We start with a nanobody that sat across a set of strands on its target, an N-acetyltransferase from a Trueperaceae bacterium. Every structure and binding effect described here was predicted by computation, not measured.

Here is the target: MSRASSSSEPEVKHNPAQQRFEIVLEEGTAVLVYMKVGDTLIFHHTEVPEALEGKGLASLLAKTGLDFVRENHITAGALCPFVKGYVEKHPEYQDLIKLRH

And here is the starting nanobody: QVQLVESGGGLVQAGGSLRLSCTASGRTSSIYLMAWFRQAPGKERDRVSAIFLKEGIAWYHDSVKGRFTISRDNAKNTVYLQMNSLKPEDTAVYYCAANEPGYSGGQNDAKYWGQGTQVTVSS

Predicted complex (target, then binder):
Amino acid sequence: MSRASSSSEPEVKHNPAQQRFEIVLEEGTAVLVYMKVGDTLIFHHTEVPEALEGKGLASLLAKTGLDFVRENHITAGALCPFVKGYVEKHPEYQDLIKLRH
Amino acid sequence: QVQLVESGGGLVQAGGSLRLSCTASGRTSSIYLMAWFRQAPGKERDRVSAIFLKEGIAWYHDSVKGRFTISRDNAKNTVYLQMNSLKPEDTAVYYCAANEPGYSGGQNDAKYWGQGTQVTVSS
């Protein structure tokens, strides 16, 4: 099914078995990796292959991951630098962040 | 570049306890996450527990929550796995693993691995 995966828009797939959100393209796979600790998804690693940089994929991954957290009424940890910066620039997600210390 | 050495495995009766240790050496300053995996005969290798070294936040697979405790001693570059209330299904080779930023091998993979230590739980 392809409504979210039309020919020009990348689709974010949630892979719960691998605890990550991913965008799989011919040129490579971009990922946002988490660990679920209690009712919190700890986003600890973001990786976008060099060939895919500059296309907004890390932002799309962060948005999708944080929207998932909101929709499921749980919280998030922003340990990776990209997600930290994303939340600083998008204050609507700050209520989801369970600060770790 | 990073070497991991496990210790503490052995044979124990069900209900018993073991404590595993893993010491990292080499270029350890970039390691941010250490973990224990296990692989039983005929099964895929699975992550059992992990700890974020700076933050001290621990993760546990559901099958071991409440029985296993991961901890770290950053001064010694060592993580421990205290395994209590052991069951025969905990029998496996236990591997220490570590990651540094930029590695994206998936949840059942890691950049650095130890050689493994056998844990056998008899009924």

Residues are numbered sequentially along each chain, not by an antibody scheme. The target's Met35 lay at the centre of the interface, surrounded by the binder's Leu33 from CDR1, Arg47 from the framework, and Ala50, Phe52 and Trp59 from CDR2. Nearby, the binder's Tyr32 hydrogen-bonded to target His44, while CDR3 reached the target's Gln18, His45 and Glu47. Each variant was built on, and compared with, the best design so far, which we will call the template.

## Position 55

The first variant had asparagine in place of Glu55, a CDR2 residue that rested against the target's Leu79. The predicted effect was negative, and the complex could not be modelled reliably. Asparagine is shorter and uncharged, so either reach or charge may have mattered.

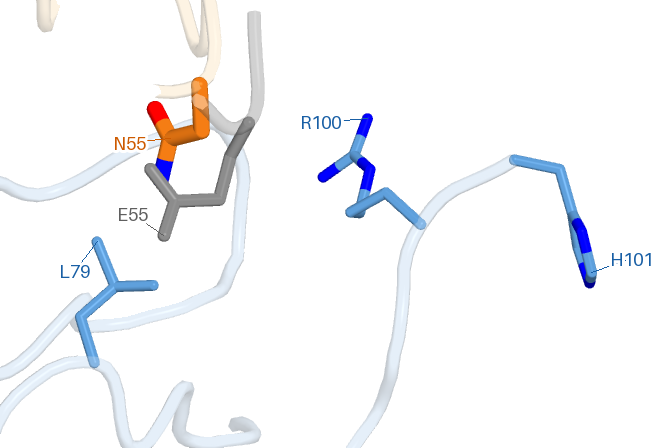
Asparagine (orange) in place of Glu55 (gray), with the target's Leu79, Arg100 and His101 in blue. The close-ups each come from a single predicted structure, whose polar contacts are dashed; only those that persist from model to model count as bonds in the text.

## Position 52

Next came lysine in place of Phe52, whose ring touched the target's Met35, Ile42, His44 and Leu79. This was predicted to be severely damaging. No dependable binding arrangement emerged, plausibly because a flexible, charged chain suits that largely nonpolar patch poorly.

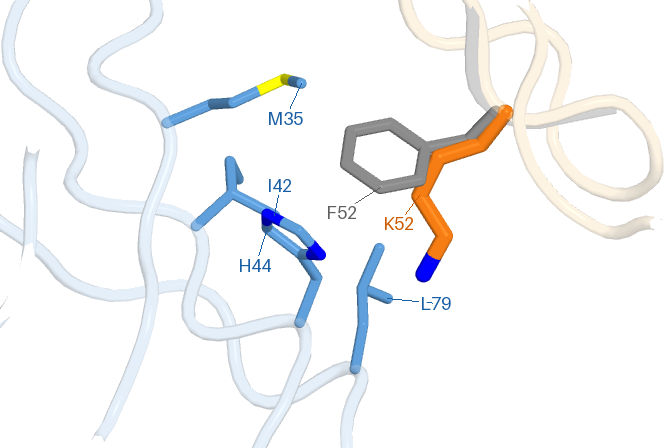
Lysine in place of Phe52, laid onto the template's pose beside target Met35, Ile42, His44 and Leu79.

## Position 33

In CDR1, threonine went in place of Leu33, one of the side chains around target Met35. The substitution was expected to hurt, and it left the binder's placement uncertain. A shorter, more polar residue probably covers methionine less well.

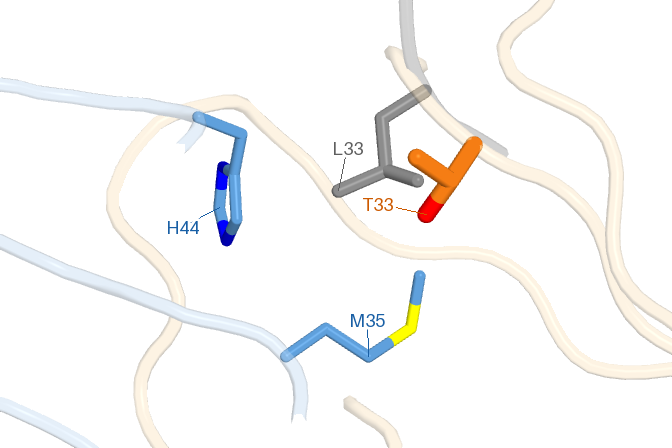
Threonine in place of Leu33, with target Met35 and His44.

## Positions 33 and 102

This variant combined phenylalanine in place of Leu33 with phenylalanine in place of Gly102. The leucine had leaned on target Met35, and the CDR3 glycine had only grazed target His45 and Glu47. The predicted effect was strongly negative, with no trustworthy structure to inspect. Either ring might have crowded the interface, and we cannot separate the two.

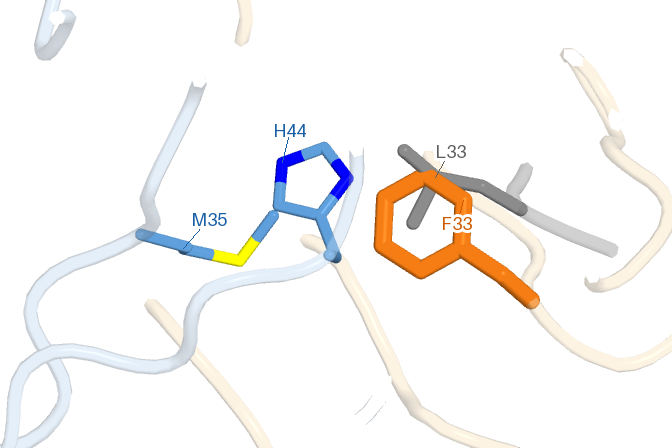
Phenylalanine in place of Leu33, near target Met35 and His44.

## Positions 52 and 103

Now consider valine in place of Phe52, together with asparagine in place of Tyr103. The phenylalanine had covered the patch beside target Met35, and the tyrosine's backbone had hydrogen-bonded to target His45. The pair was expected to hurt badly, and its contacts could not be established. Lost aromatic surface is a reasonable explanation, though neither substitution was tested alone.

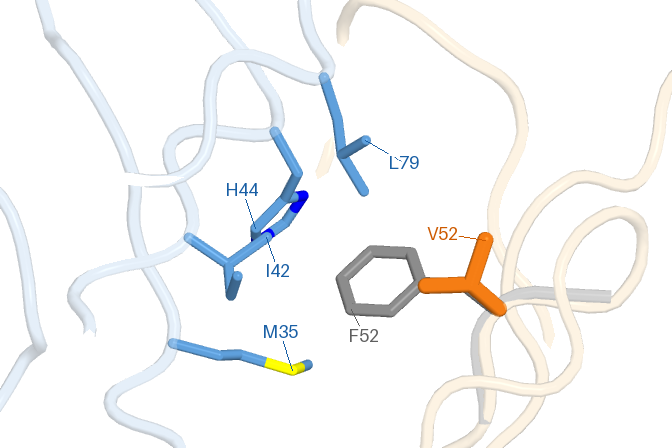
Valine in place of Phe52, overlaid on the template's pose with target Met35, Ile42, His44 and Leu79.

## Positions 102 and 107

Within CDR3, asparagine went in place of Gly102 and proline in place of Gln107. The glycine had brushed target His45 and Glu47, while the glutamine had lain against target Gln18 and made a backbone hydrogen bond to it. The combination was predicted to be advantageous, and both substitutions entered the template.

Asn102 only skimmed target Glu47. Pro107 stayed against Gln18 without the hydrogen bond, and the bond from binder Tyr103 to target His45 also disappeared. These contacts do not explain the gain. Replacing glycine and introducing proline both restrict a backbone, so perhaps the loop held a useful shape more readily.

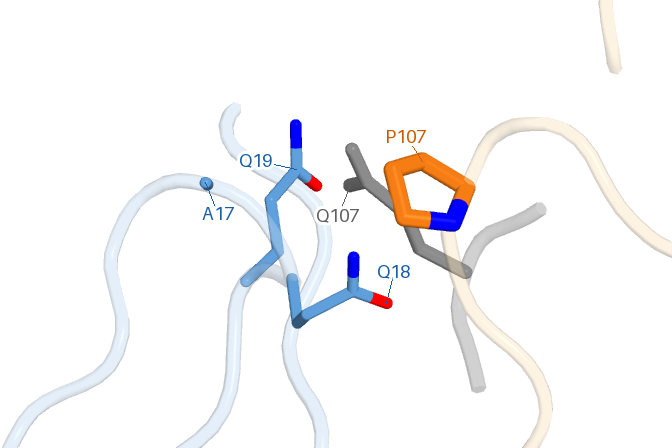
Proline in place of Gln107, beside target Ala17, Gln18 and Gln19.

## Position 52

What about leucine in place of Phe52, the ring that met target Met35, Ile42, His44 and Leu79? It was predicted to be very damaging, and the binder found no convincing placement. Leucine is hydrophobic too, which suggests that the ring's size or flat shape mattered.

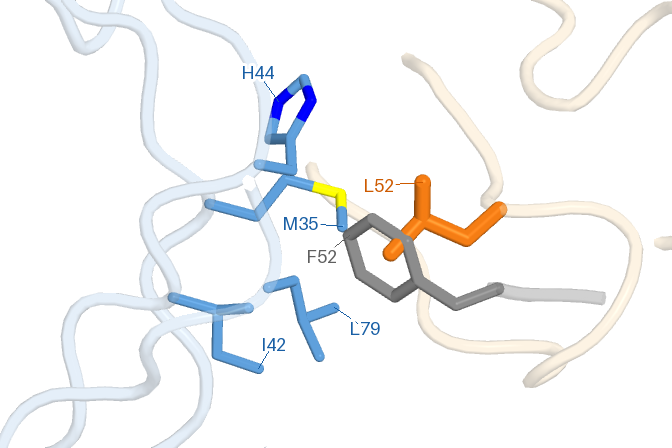
Leucine in place of Phe52, among target Met35, Ile42, His44 and Leu79.

## Position 104

Back in CDR3, proline went in place of Ser104, which had made only glancing contact with target Arg20 and Glu47. The predicted effect was positive, and this variant became the template. Pro104 settled against target His45. Its ring may have supplied a better contact surface while also stiffening the loop.

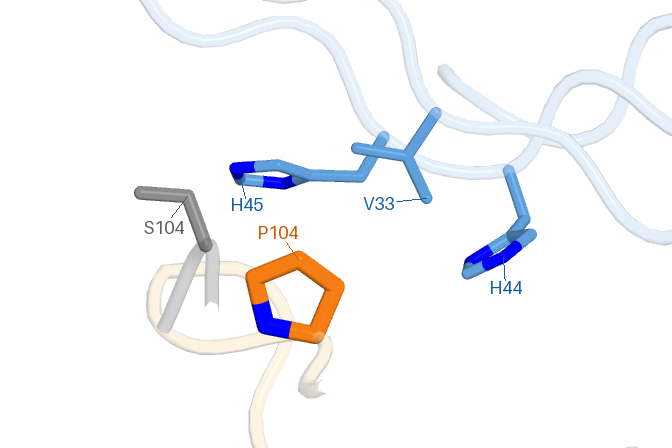
Proline in place of Ser104, with the earlier binder laid onto the new pose near target Val33, His44 and His45.

## Position 107

Then came valine in place of Pro107, which had rested on target Gln18. This was expected to hurt. Val107 regained the backbone hydrogen bond to Gln18 and touched both that residue and target Gln19, but the binder's Pro104 lost contact with target His45. Proline's restraint on the loop may have been worth more than the extra local contacts.

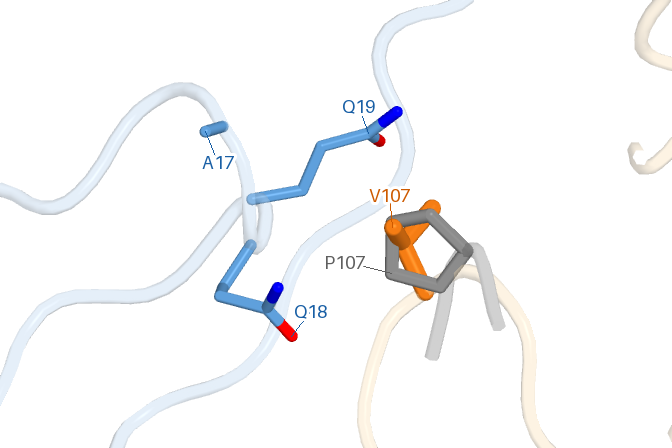
Valine in place of Pro107, alongside target Ala17, Gln18 and Gln19.

## Positions 32 and 102

Here we had phenylalanine in place of Tyr32 and glycine in place of Asn102. The tyrosine had both leaned on and hydrogen-bonded to target His44, and the asparagine had lightly touched target His45 and Glu47. Together, the substitutions were predicted to be highly damaging.

Phe32 still met His44 but had no hydroxyl to bond with it. Gly102 kept the faint contacts, and the binder's Pro101 lost a backbone hydrogen bond to target His45. The missing hydroxyl, a looser loop or both could have been responsible.

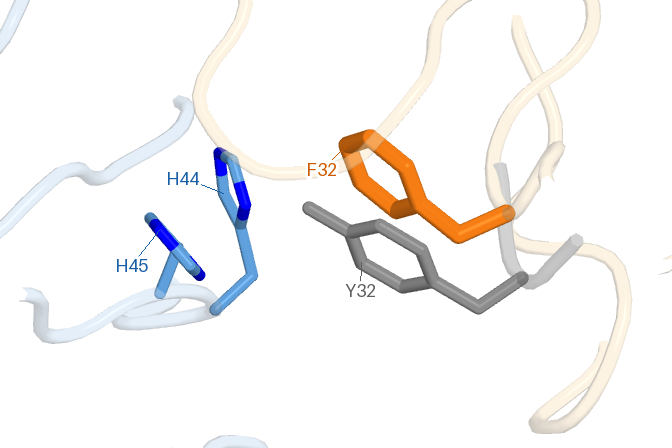
Phenylalanine in place of Tyr32, with target His44 and His45.

## Position 109

The next substitution was glutamate in place of Asp109, a CDR3 residue with no lasting contact to the target. Its predicted effect was negative. Glu109 did not engage the target either, but binder Pro104 came away from target His45. The charge was unchanged, so the longer side chain may have disturbed the loop indirectly.

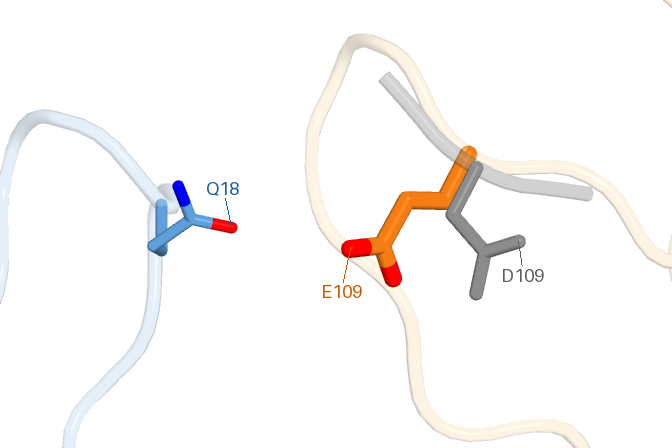
Glutamate in place of Asp109, shown with target Gln18.

## Positions 52 and 104

Another variant paired asparagine in place of Phe52 with leucine in place of Pro104. The old residues had contacted the target's Met35 patch and His45, respectively. A large negative effect was predicted, and the modelled complex was too uncertain to interpret. Earlier results cast suspicion on the loss of phenylalanine, but removing proline may have contributed.

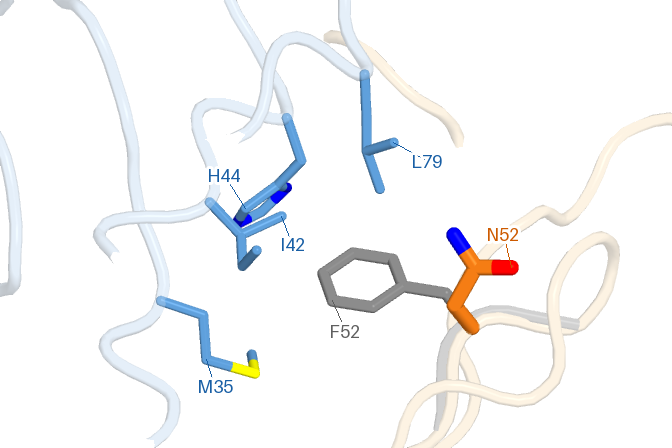
Asparagine in place of Phe52, set onto the template's pose with target Met35, Ile42, His44 and Leu79.

## Position 52

Serine in place of Phe52 was then tried alone, again replacing the ring against target Met35, Ile42, His44 and Leu79. It was expected to hurt greatly, and no reliable arrangement was found. A small polar residue would presumably leave much of that surface uncovered.

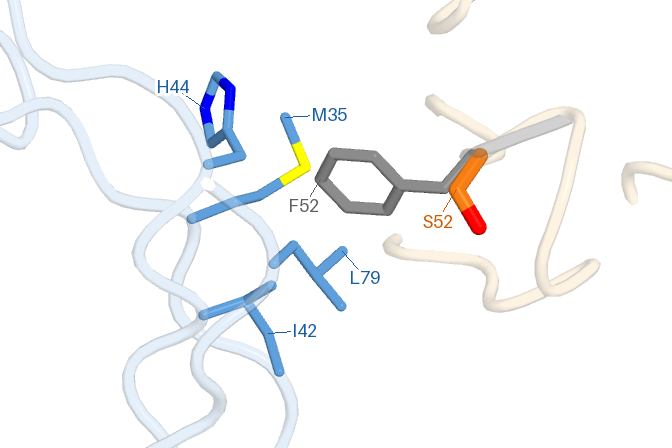
Serine in place of Phe52, superimposed on the template's pose with target Met35, Ile42, His44 and Leu79.

## Position 102

Serine also went in place of Asn102, which had only brushed target His45 and Glu47. This was predicted to be strongly advantageous, and it was carried into the template.

Ser102 hydrogen-bonded to target Glu47. Elsewhere, the binder's Arg47, Ile57 and Glu100 gained contacts with the target's Met35, His101 and His44, respectively, while its Pro101 and Pro104 lost their interactions with target His45. A hydroxyl is a good partner for a carboxylate, and this short side chain may also have let the whole binder settle more favorably.

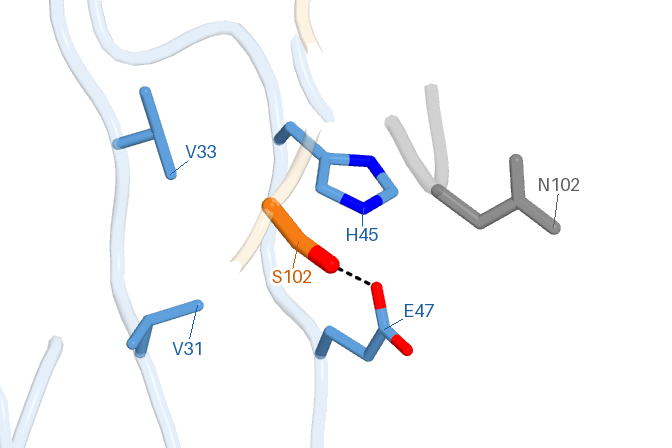
Serine in place of Asn102, with the earlier binder laid onto the new pose beside target Val31, Val33, His45 and Glu47.

## Positions 52 and 107

Now take isoleucine in place of Phe52, with tryptophan in place of Pro107. The phenylalanine had spanned the target's Met35 patch, and the proline had met target Gln18. The predicted effect was sharply negative.

Ile52 reached target Met35, His44 and Leu79 but missed Ile42. Trp107 touched target Gln18, Gln19 and Met35, and binder Trp59 gained a hydrogen bond to the backbone of target Lys36. However, the binder's Leu33, Arg47 and Ala50 all lost hold of Met35. Disruption of that cluster probably outweighed the additions, though either substitution could have caused it.

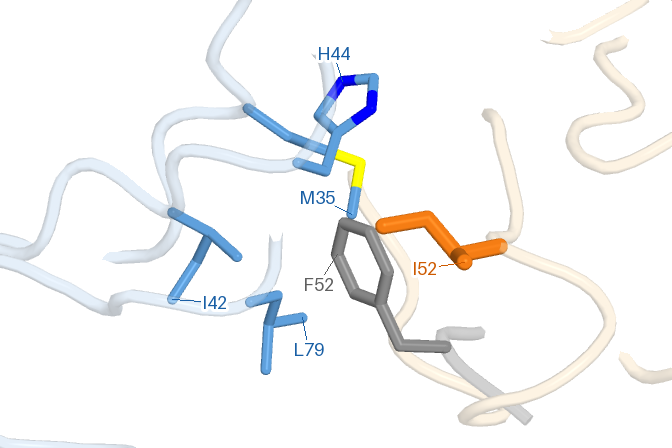
Isoleucine in place of Phe52, with target Met35, Ile42, His44 and Leu79.

## Position 50

In CDR2, lysine went in place of Ala50, which had sat against target Met35. This was expected to hurt severely. Lys50 still touched Met35, and binder Pro101 regained its backbone bond to target His45, but the contacts recently gained by the binder's Arg47, Ile57 and Glu100 vanished. A long, charged side chain probably could not fit there without shifting the binder.

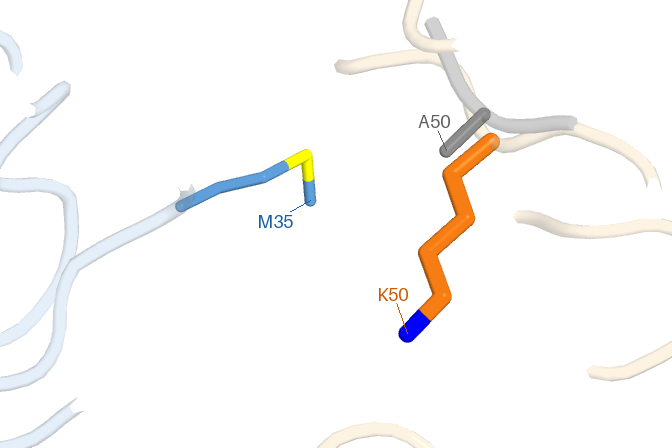
Lysine in place of Ala50, next to target Met35.

## The resulting design

The best design overall carried serine in place of Gly102, proline in place of Ser104 and proline in place of Gln107. Relative to the start, their combined predicted effect was strongly positive.

Here is its sequence: QVQLVESGGGLVQAGGSLRLSCTASGRTSSIYLMAWFRQAPGKERDRVSAIFLKEGIAWYHDSVKGRFTISRDNAKNTVYLQMNSLKPEDTAVYYCAANEPSYPGGPNDAKYWGQGTQVTVSS

Its interface was modelled with confidence. In the altered CDR3, Tyr103 lay against the target's Arg20, Thr29 and Val31, and the backbones of Pro104 and Gly105 hydrogen-bonded to that same arginine.

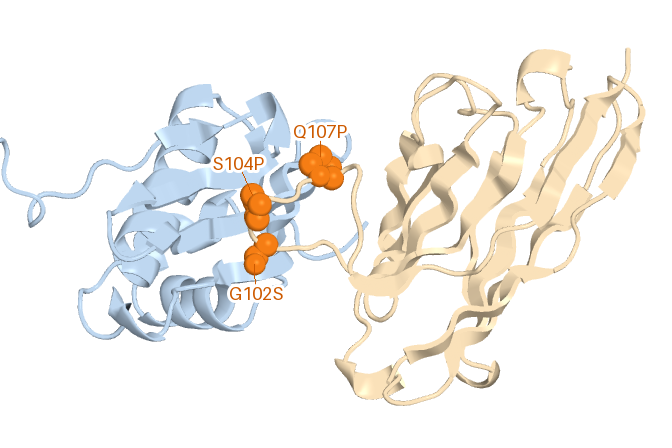
The whole final complex, with the target pale blue, the binder pale orange and the side chains that differ from the start as orange spheres.

So what does this target want from a binder? The predictions favored a close, largely nonpolar fit around target Met35, made by the binder's Leu33, Ala50, Phe52 and Trp59, with Arg47 alongside. Phe52 stood out, since every variant that replaced it was predicted to be strongly damaging. They also favored keeping the binder's Glu55 against target Leu79 and, less certainly, its Tyr32 bonded to target His44.

In CDR3, the predictions favored a small hydrogen-bonding side chain at 102 facing target Glu47, prolines at 104 and 107, and aspartate over glutamate at 109. They argued against lysine at 50 or 52, threonine at 33, and substitutions that add local contacts at the expense of the wider fit.